A binder at this site must cover exposed nonpolar side chains on a β-sheet while also accommodating the backbone groups and charged residues around them, which are costly to take out of water. The target is a carboxypeptidase-like regulatory domain-containing protein from Seonamhaeicola, possibly a single domain of it, and the binder is a nanobody.

Target sequence: MKTIKLLLLLFFVGNSYLHAQKITGKVSSSKKGLHAVKVYLKGTAKESTTDKSGLFTIENVEPGTYTIVASYDGYKNVEKEITVEGHVTIIRLVLKEDES

Starting nanobody: QVQLVETGGGLVQAGGSLRLSCAASGSTDDILAMGWFRQAPGKEREFVATIYWGGSSTYYADSVKGRFTISRDNGKNMVYLQMHSLKPEDTAIYYCAAASSDATGREEDYDYWGQGTQVTVSS

In silico complex, binder last:
């Protein structure tokens, strides 16, 4: 697994000069955007908070594989593995209420 | 669901300009991104541009960077593709598309599609 990811990173670096990328997206529950959700890349200082429509942007992300986390009171945390490697990274995160 | 209707296609000379419009209607609250793809005769549909629905972040295929600009009008649920410095190789059917889940510039990421509008660039 690490070997495959390392090969992908080496290929990416060999094809172009690495540039900081951005991650954009939406956090929702039952198709409704959630306001004020904390969204961050695990193990980094990169984070954001969703707006009133549930939209977020994380700036200045180096190419690589990350675990993106959405955290919101009353909901189960969501973690998703994402790869930032190209020119488009737009992510949807779906939260579920903690329990009835 | 979401309905997309493209307008603005036509015939234009090389070096010319054209602006495509896409009107979105229906259940648009779930749209995460909207964009444009194109398909030339005998070729597969290819990515042109996409815009993040939450702001001004835009993304372009290398072949159109610096010549095409994607934009949106939130008040009208409209997405535009402004095309400048058009070349004969830009000749294609242009499709508006919308994604409600992750979008990485791949056709399979987009859930909703318009019927397409023809752009023809003559020498």
């Amino acid at each position: 697994m690490k070997t495959i990811k390392l090969l992908l990173l080496l290929f990416f670096v060999g094809n172009s000069y690495l540039h900081a990328q951005k991650i954009t997206g939406k956090v929702s529950s039952s198709k409704k955007g959630l306001h004020a959700v904390k969204v961050y890349l695990k193990g980094t200082a990169k984070e954001s908070t969703t707006d009133k429509s549930g939209l977020f942007t994380i700036e200045n992300v180096e190419p690589g594989t990350y675990t993106i986390v959405a955290s919101y009171d009353g909901y189960k945390n969501v973690e998703k593995e994402i790869t930032v490697e190209g020119h488009v990274t737009i992510i949807r995160l779906v939260l579920k209420e903690d329990e009835s | 669901q979401v309905q997309l209707v493209e307008t603005g296609g036509g015939l234009v000379q090389a070096g010319g300009s054209l602006r495509l419009s896409c009107a979105a209607s229906g259940s648009t609250d779930d749209i995460l991104a909207m964009g444009w793809f194109r398909q030339a005769p005998g070729k597969e549909r290819e990515f042109v541009a996409t815009i993040y629905w939450g702001g001004s972040s835009t993304y372009y295929a290398d072949s159109v960077k610096g010549r095409f600009t994607i934009s949106r009008d939130n008040g009208k649920n409209m997405v535009y593709l402004q095309m400048h410095s058009l070349k004969p190789e830009d000749t294609a059917i242009y499709y508006c598309a919308a994604a409600s889940s992750d979008a990485t510039g791949r056709e399979e990421d987009y859930d909703y599609w318009g019927q397409g509008t023809q752009v023809t660039v003559s020498s």

Numbering is sequential along each chain and follows no antibody scheme. Every structure here is predicted, and every effect comes from comparing computed interfaces, with nothing measured.

At the start, binder L32 in CDR1, Y52 and Y59 in CDR2, and A103 in CDR3 surround target I90. Binder D30, S100 and D102 hydrogen-bond to target R92, and D102 also forms a salt bridge with target K80. Each variant is compared with its parent, the best design so far.

## Variant 1: L32R, Y52F, G105P

With L32R, Y52F and G105P together, the design ranks far lower. In the parent, binder L32 lies against target G25, K26 and I90 to R92, the Y52 hydroxyl bonds to the backbone of target G25 and F56, and G105 grazes target V88. The replacements put charge into a nonpolar contact, remove that hydroxyl and stiffen CDR3. No reliable pose emerges, and any of them could be responsible.

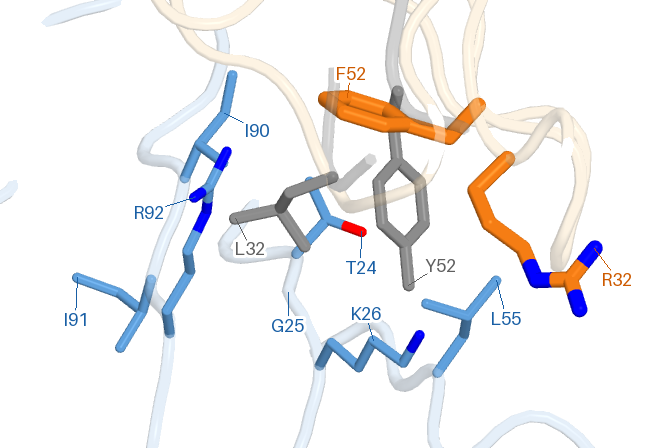
Y52F and L32R near target T24, G25, K26 and I90 to R92, with old side chains gray, new ones orange and target residues blue. Throughout, dashed lines are the polar contacts of just the one model drawn; the discussion ignores those that don't recur across predictions.

## Variant 2: D30S

D30S in CDR1 leaves the ranking about level, and the parent stays. Serine gives up the aspartate's contact with target K31 but keeps the backbone hydrogen bond to target R92, which suggests that the side chain contributes little.

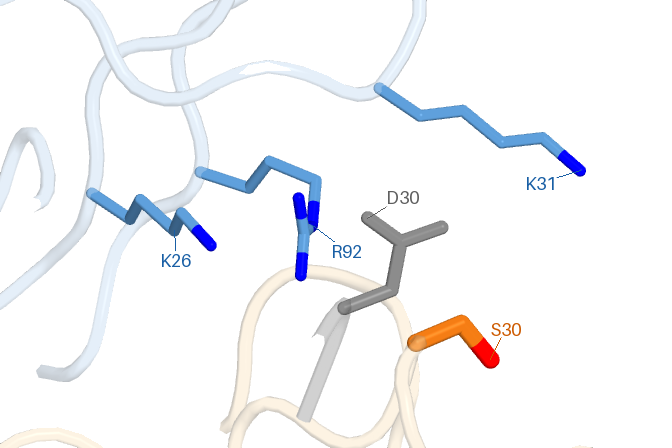
D30S beside target K26, K31 and R92.

## Variant 3: D30E

Predicted affinity hardly moves with D30E, which is not kept. The longer acid forms a salt bridge with target K31, and the backbone bond to target R92 persists. Competition from water may leave this ion pair with little net value.

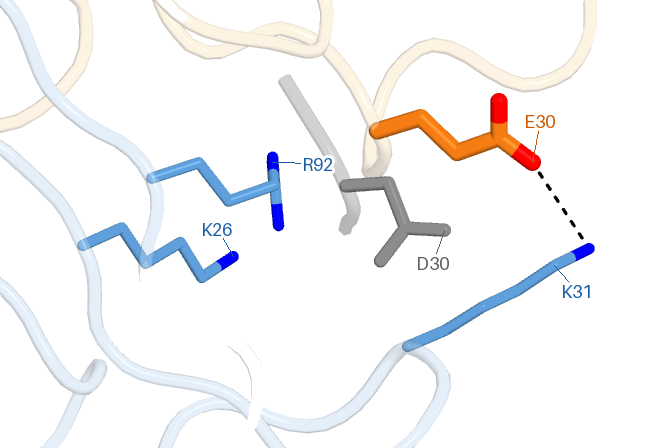
D30E with target K26, K31 and R92.

## Variant 4: L32K

L32K makes the modelled interface deteriorate sharply. The parent's leucine rests on target I90, I91 and their neighbours, whereas the lysine variant cannot be placed with confidence. The likely cost is a charged amine forced against a largely nonpolar patch.

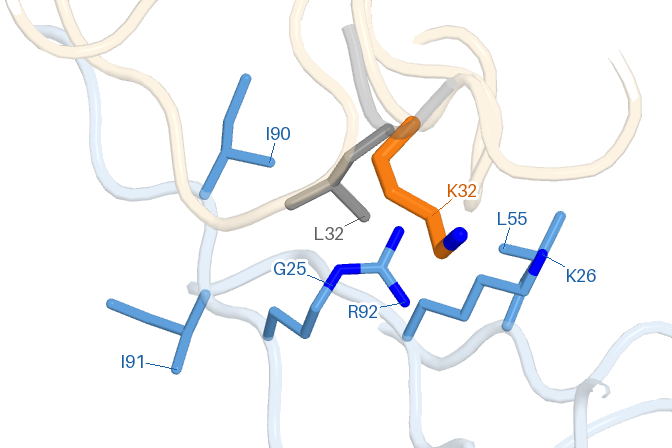
L32K, laid onto the parent's pose, among target G25, K26, L55 and I90 to R92.

## Variant 5: I31F, Y59L, S100F

Combining I31F, Y59L and S100F sends predicted affinity far down. In the parent, binder Y59 covers target K22, V88 and I90 and hydrogen-bonds to target T24, a bond leucine cannot make. Binder I31 and S100 both sit by target R92, where new rings might crowd. Without a dependable pose, these explanations remain guesses.

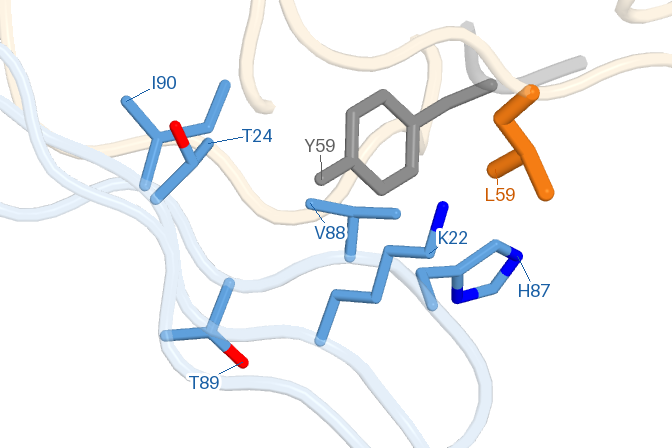
Y59L near target K22, T24 and H87 to I90.

## Variant 6: G105A

G105A in CDR3 ranks higher and becomes the parent. The contacts do not explain why: alanine, like glycine, only brushes target V88, and binder L32 even loses its contact with target I91. One possibility is that the methyl group restrains a flexible loop in a useful shape.

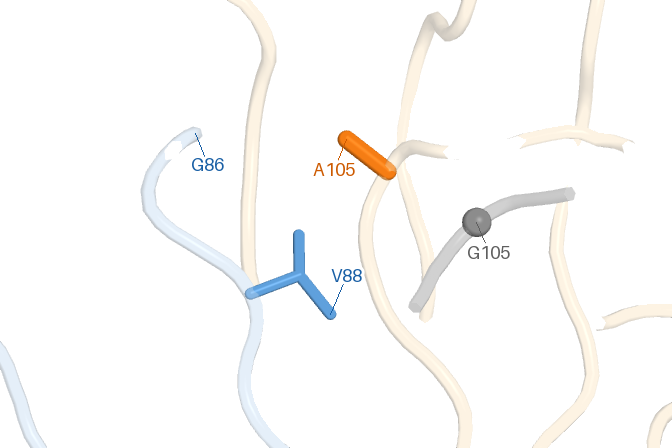
G105A next to target G86 and V88.

## Variant 7: A103V

Predicted affinity falls with A103V. Both residues lie against target I90 and share a main-chain hydrogen bond with it, so no lost contact accounts for the drop. A β-branched side chain may fit less easily where the two backbones run so close.

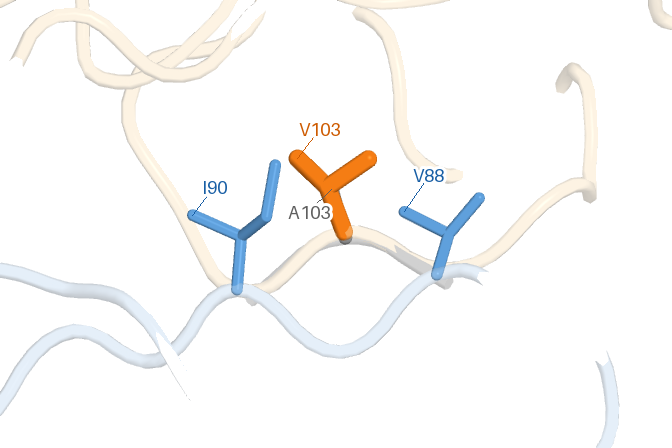
A103V beside target V88 and I90.

## Variant 8: A33Y, Y52Q

The pair A33Y and Y52Q ranks far below the parent. Binder A33 sits at the edge of target I90, perhaps without room for a tyrosine. Glutamine at binder position 52 substitutes a polar amide for the ring covering target T24, G25, L55 and I90. The complex is too uncertain to show which matters more.

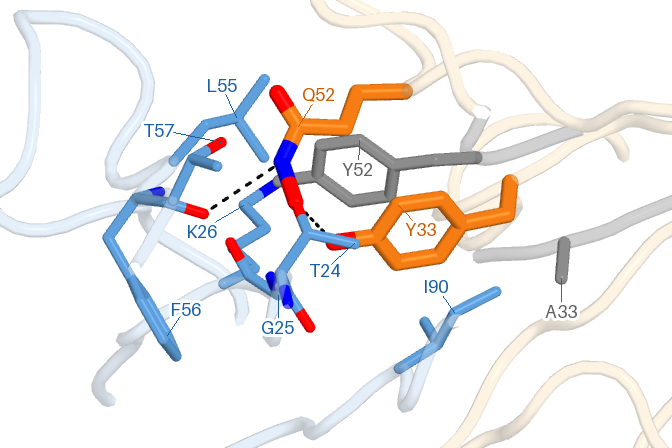
Y52Q and A33Y near target T24 to K26, L55 to T57 and I90.

## Variant 9: D102T, A103G, T104N

D102T, A103G and T104N together rank about even with the parent, which is retained. Binder T102 holds target K80 by a hydrogen bond in place of the salt bridge, and G103 keeps only the main-chain bond to target I90. Binder N104 adds hydrogen bonds to target E85, T89 and the T83 backbone. The pose shifts, taking binder F47 and T50 off target V88, and gains and losses appear to cancel.

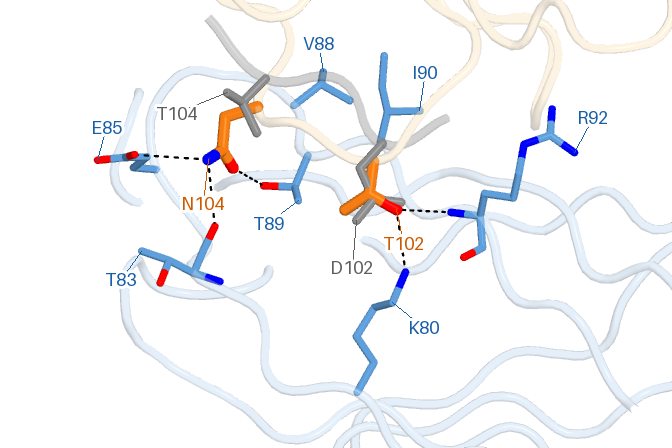
D102T and T104N with target K80, T83, E85, T89 and R92.

## Variant 10: Y52M, S57T

With Y52M and S57T in CDR2, the modelled interface improves greatly, and both are carried forward. Binder M52 still covers target T24, G25 and I90, although it gives up the tyrosine's contact with target L55 and its bond to the G25 backbone. Binder T57 presses on target K22 and T24, which serine scarcely reaches. Elsewhere, binder Y59 gains a bond to the target T89 backbone, and A105 settles onto target V88.

A flexible thioether and an added methyl plausibly let the loop fit more closely, but neither replacement is tested alone.

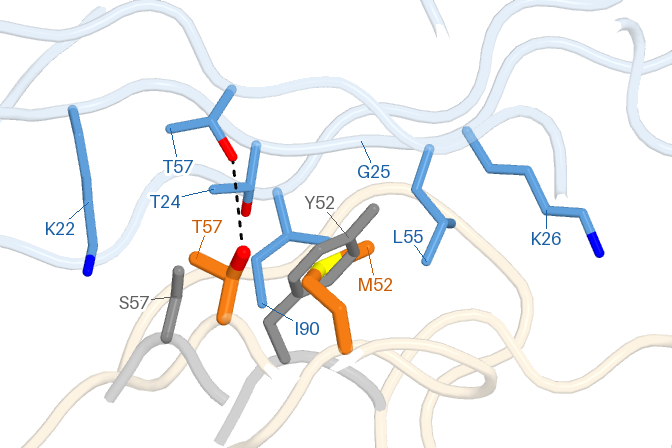
Y52M and S57T near target K22, T24, G25, L55 and I90.

## Variant 11: T58P, D102N

The design ranks lower with T58P and D102N. Proline, which lacks an amide hydrogen and constrains the chain, loses the backbone bond from binder T58 to target K22. Binder N102 still touches target I91 but loses the K80 salt bridge and the bond to the R92 backbone. Binder T57 and Y59 also shed contacts, and a new main-chain bond between binder S101 and target R92 apparently does not compensate.

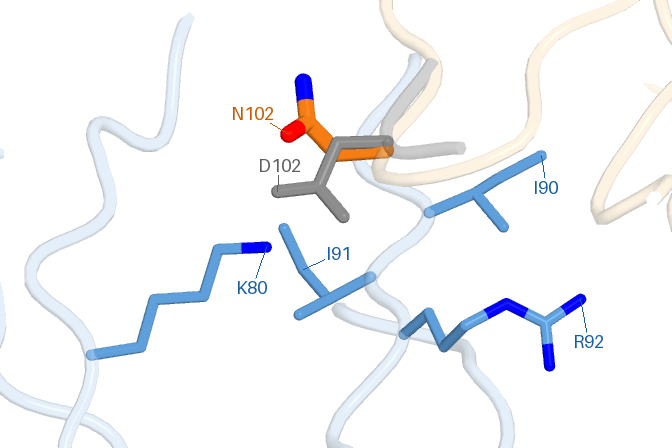
D102N beside target K80 and I90 to R92.

## Variant 12: G54A, Y59F, D102R

Predicted affinity rises with G54A, Y59F and D102R, making this the new parent. Binder A54 now rests on target L55. Binder F59 keeps its ring on target H87, V88 and I90 without the tyrosine's hydrogen bonds or its contact with target K22. Binder R102 loses the salt bridge to target K80 and only skims the surface.

Meanwhile, binder L32 regains target I91, binder T57 reaches target I90, and binder S101 pairs its backbone with that of target R92. Better nonpolar packing and backbone pairing may outweigh the lost polar contacts, though the credit cannot be divided among the replacements.

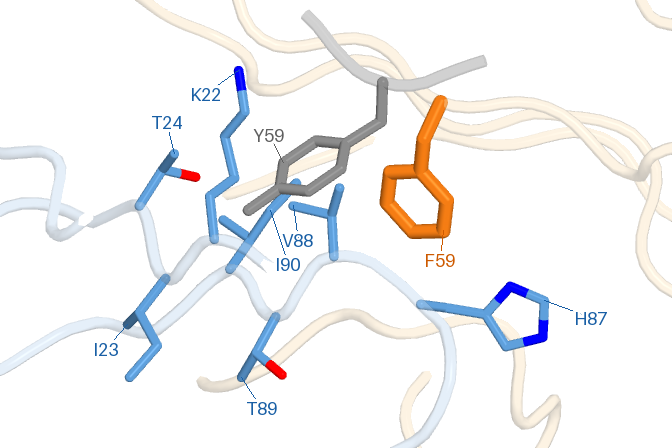
Y59F among target K22 to T24 and H87 to I90.

## Variant 13: L32M

L32M ranks far lower. Methionine touches the same target residues as leucine, I90 to R92, yet binder A54 comes off target L55 and binder A103 no longer packs against target I90. Leucine's shape may help seat the other loops, so hydrophobicity alone seems insufficient.

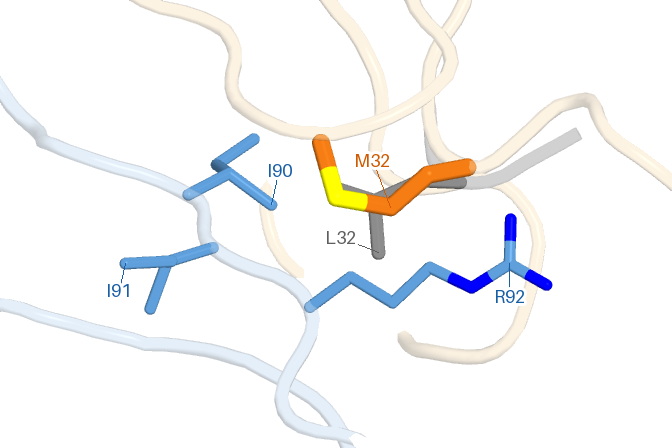
L32M against target I90, I91 and R92.

## Variant 14: L32I, R106L

Under L32I and R106L, the modelled interface deteriorates badly. Isoleucine keeps leucine's partners, but packing is lost between binder A54 and target L55, and between binder T57 and A103 and target I90. Binder L106 also cannot form the arginine's salt bridge with target E85. The resemblance to L32M points to shape at position 32, although the missing charge could matter as much.

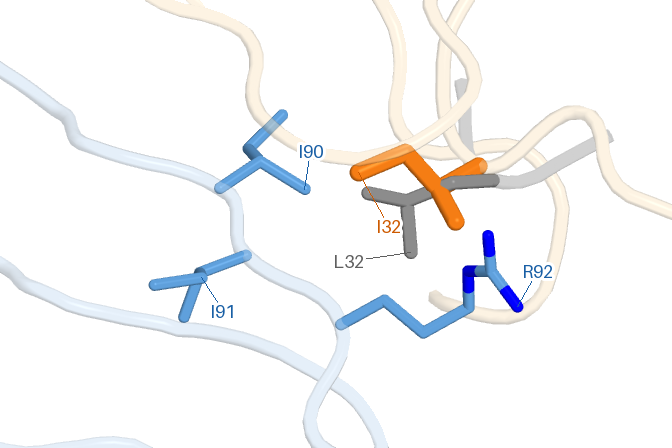
L32I with target I90, I91 and R92.

## Variant 15: S101L, R102W, A103W

S101L, R102W and A103W bring a steep fall in predicted affinity. In the parent, binder S101 and A103 make main-chain hydrogen bonds with target R92 and I90, respectively. The variant has no trustworthy pose, but so much added bulk probably keeps the backbones apart, in line with the milder penalty for A103V.

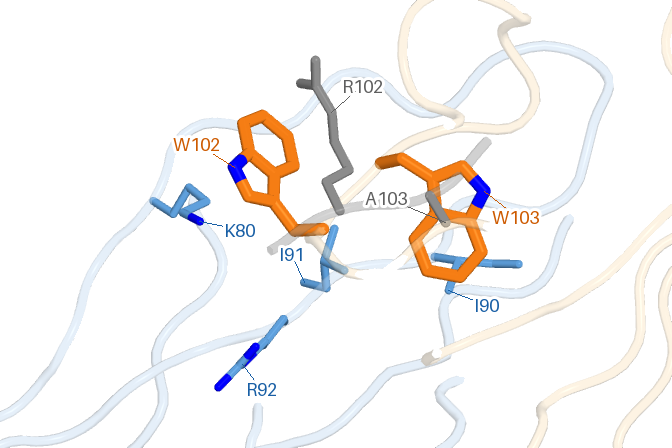
A103W and R102W near target K80 and I90 to R92.

## Variant 16: T104L, R106Y

T104L with R106Y ranks far lower. In the parent, binder T104 lies on target T89 and R106 pairs with target E85. The variant adopts a different pose, with L104 on target G25, L55 and I90, and Y106 against target R92 and bonded to its backbone. Losing the salt bridge or adding nonpolar surface may draw CDR3 into this poorer arrangement.

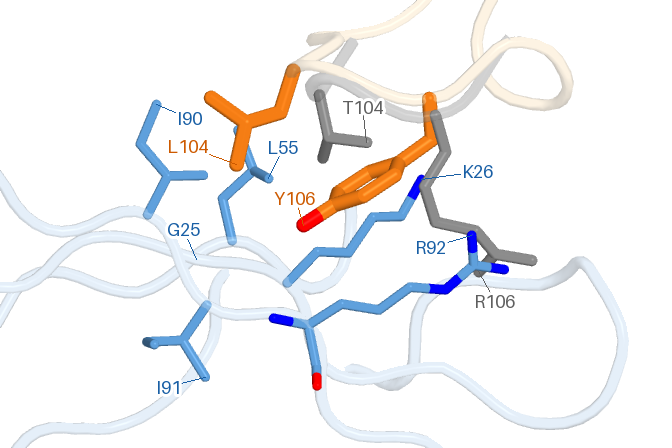
T104L and R106Y, with the parent laid onto the new pose, near target G25, K26, L55 and I90 to R92.

## What the predictions favor

The best design is variant 12, which carries Y52M, G54A, S57T, Y59F, D102R and G105A. It ranks far above the start, and its interface is predicted with confidence.

Final sequence: QVQLVETGGGLVQAGGSLRLSCAASGSTDDILAMGWFRQAPGKEREFVATIMWAGSTTFYADSVKGRFTISRDNGKNMVYLQMHSLKPEDTAIYYCAAASSRATAREEDYDYWGQGTQVTVSS

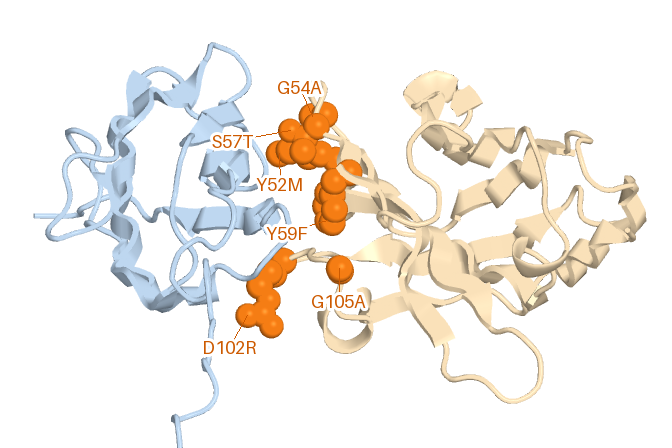
The final complex, with the target pale blue, the binder pale orange and side chains that differ from the start as orange spheres.

The predictions favor a closely fitted, mostly nonpolar surface around target I90. Leucine is preferred at binder position 32, where lysine and even methionine are heavily penalized. In CDR2, the favored set is M52, T57 and F59 around target I90, with A54 on target L55, although these are tested only in combinations.

In CDR3, the models favor main-chain bonds from binder S101 and A103 to target R92 and I90, a small side chain at 103, and alanine over glycine at 105. Binder R106, opposite target E85, seems worth keeping, though it is never changed alone. Binder positions 30 and 102 are more tolerant, and their salt bridges appear dispensable. The changes to avoid, on these predictions, are charge or altered shape at 32, bulk where CDR3 meets the target backbone, and possibly proline at 58.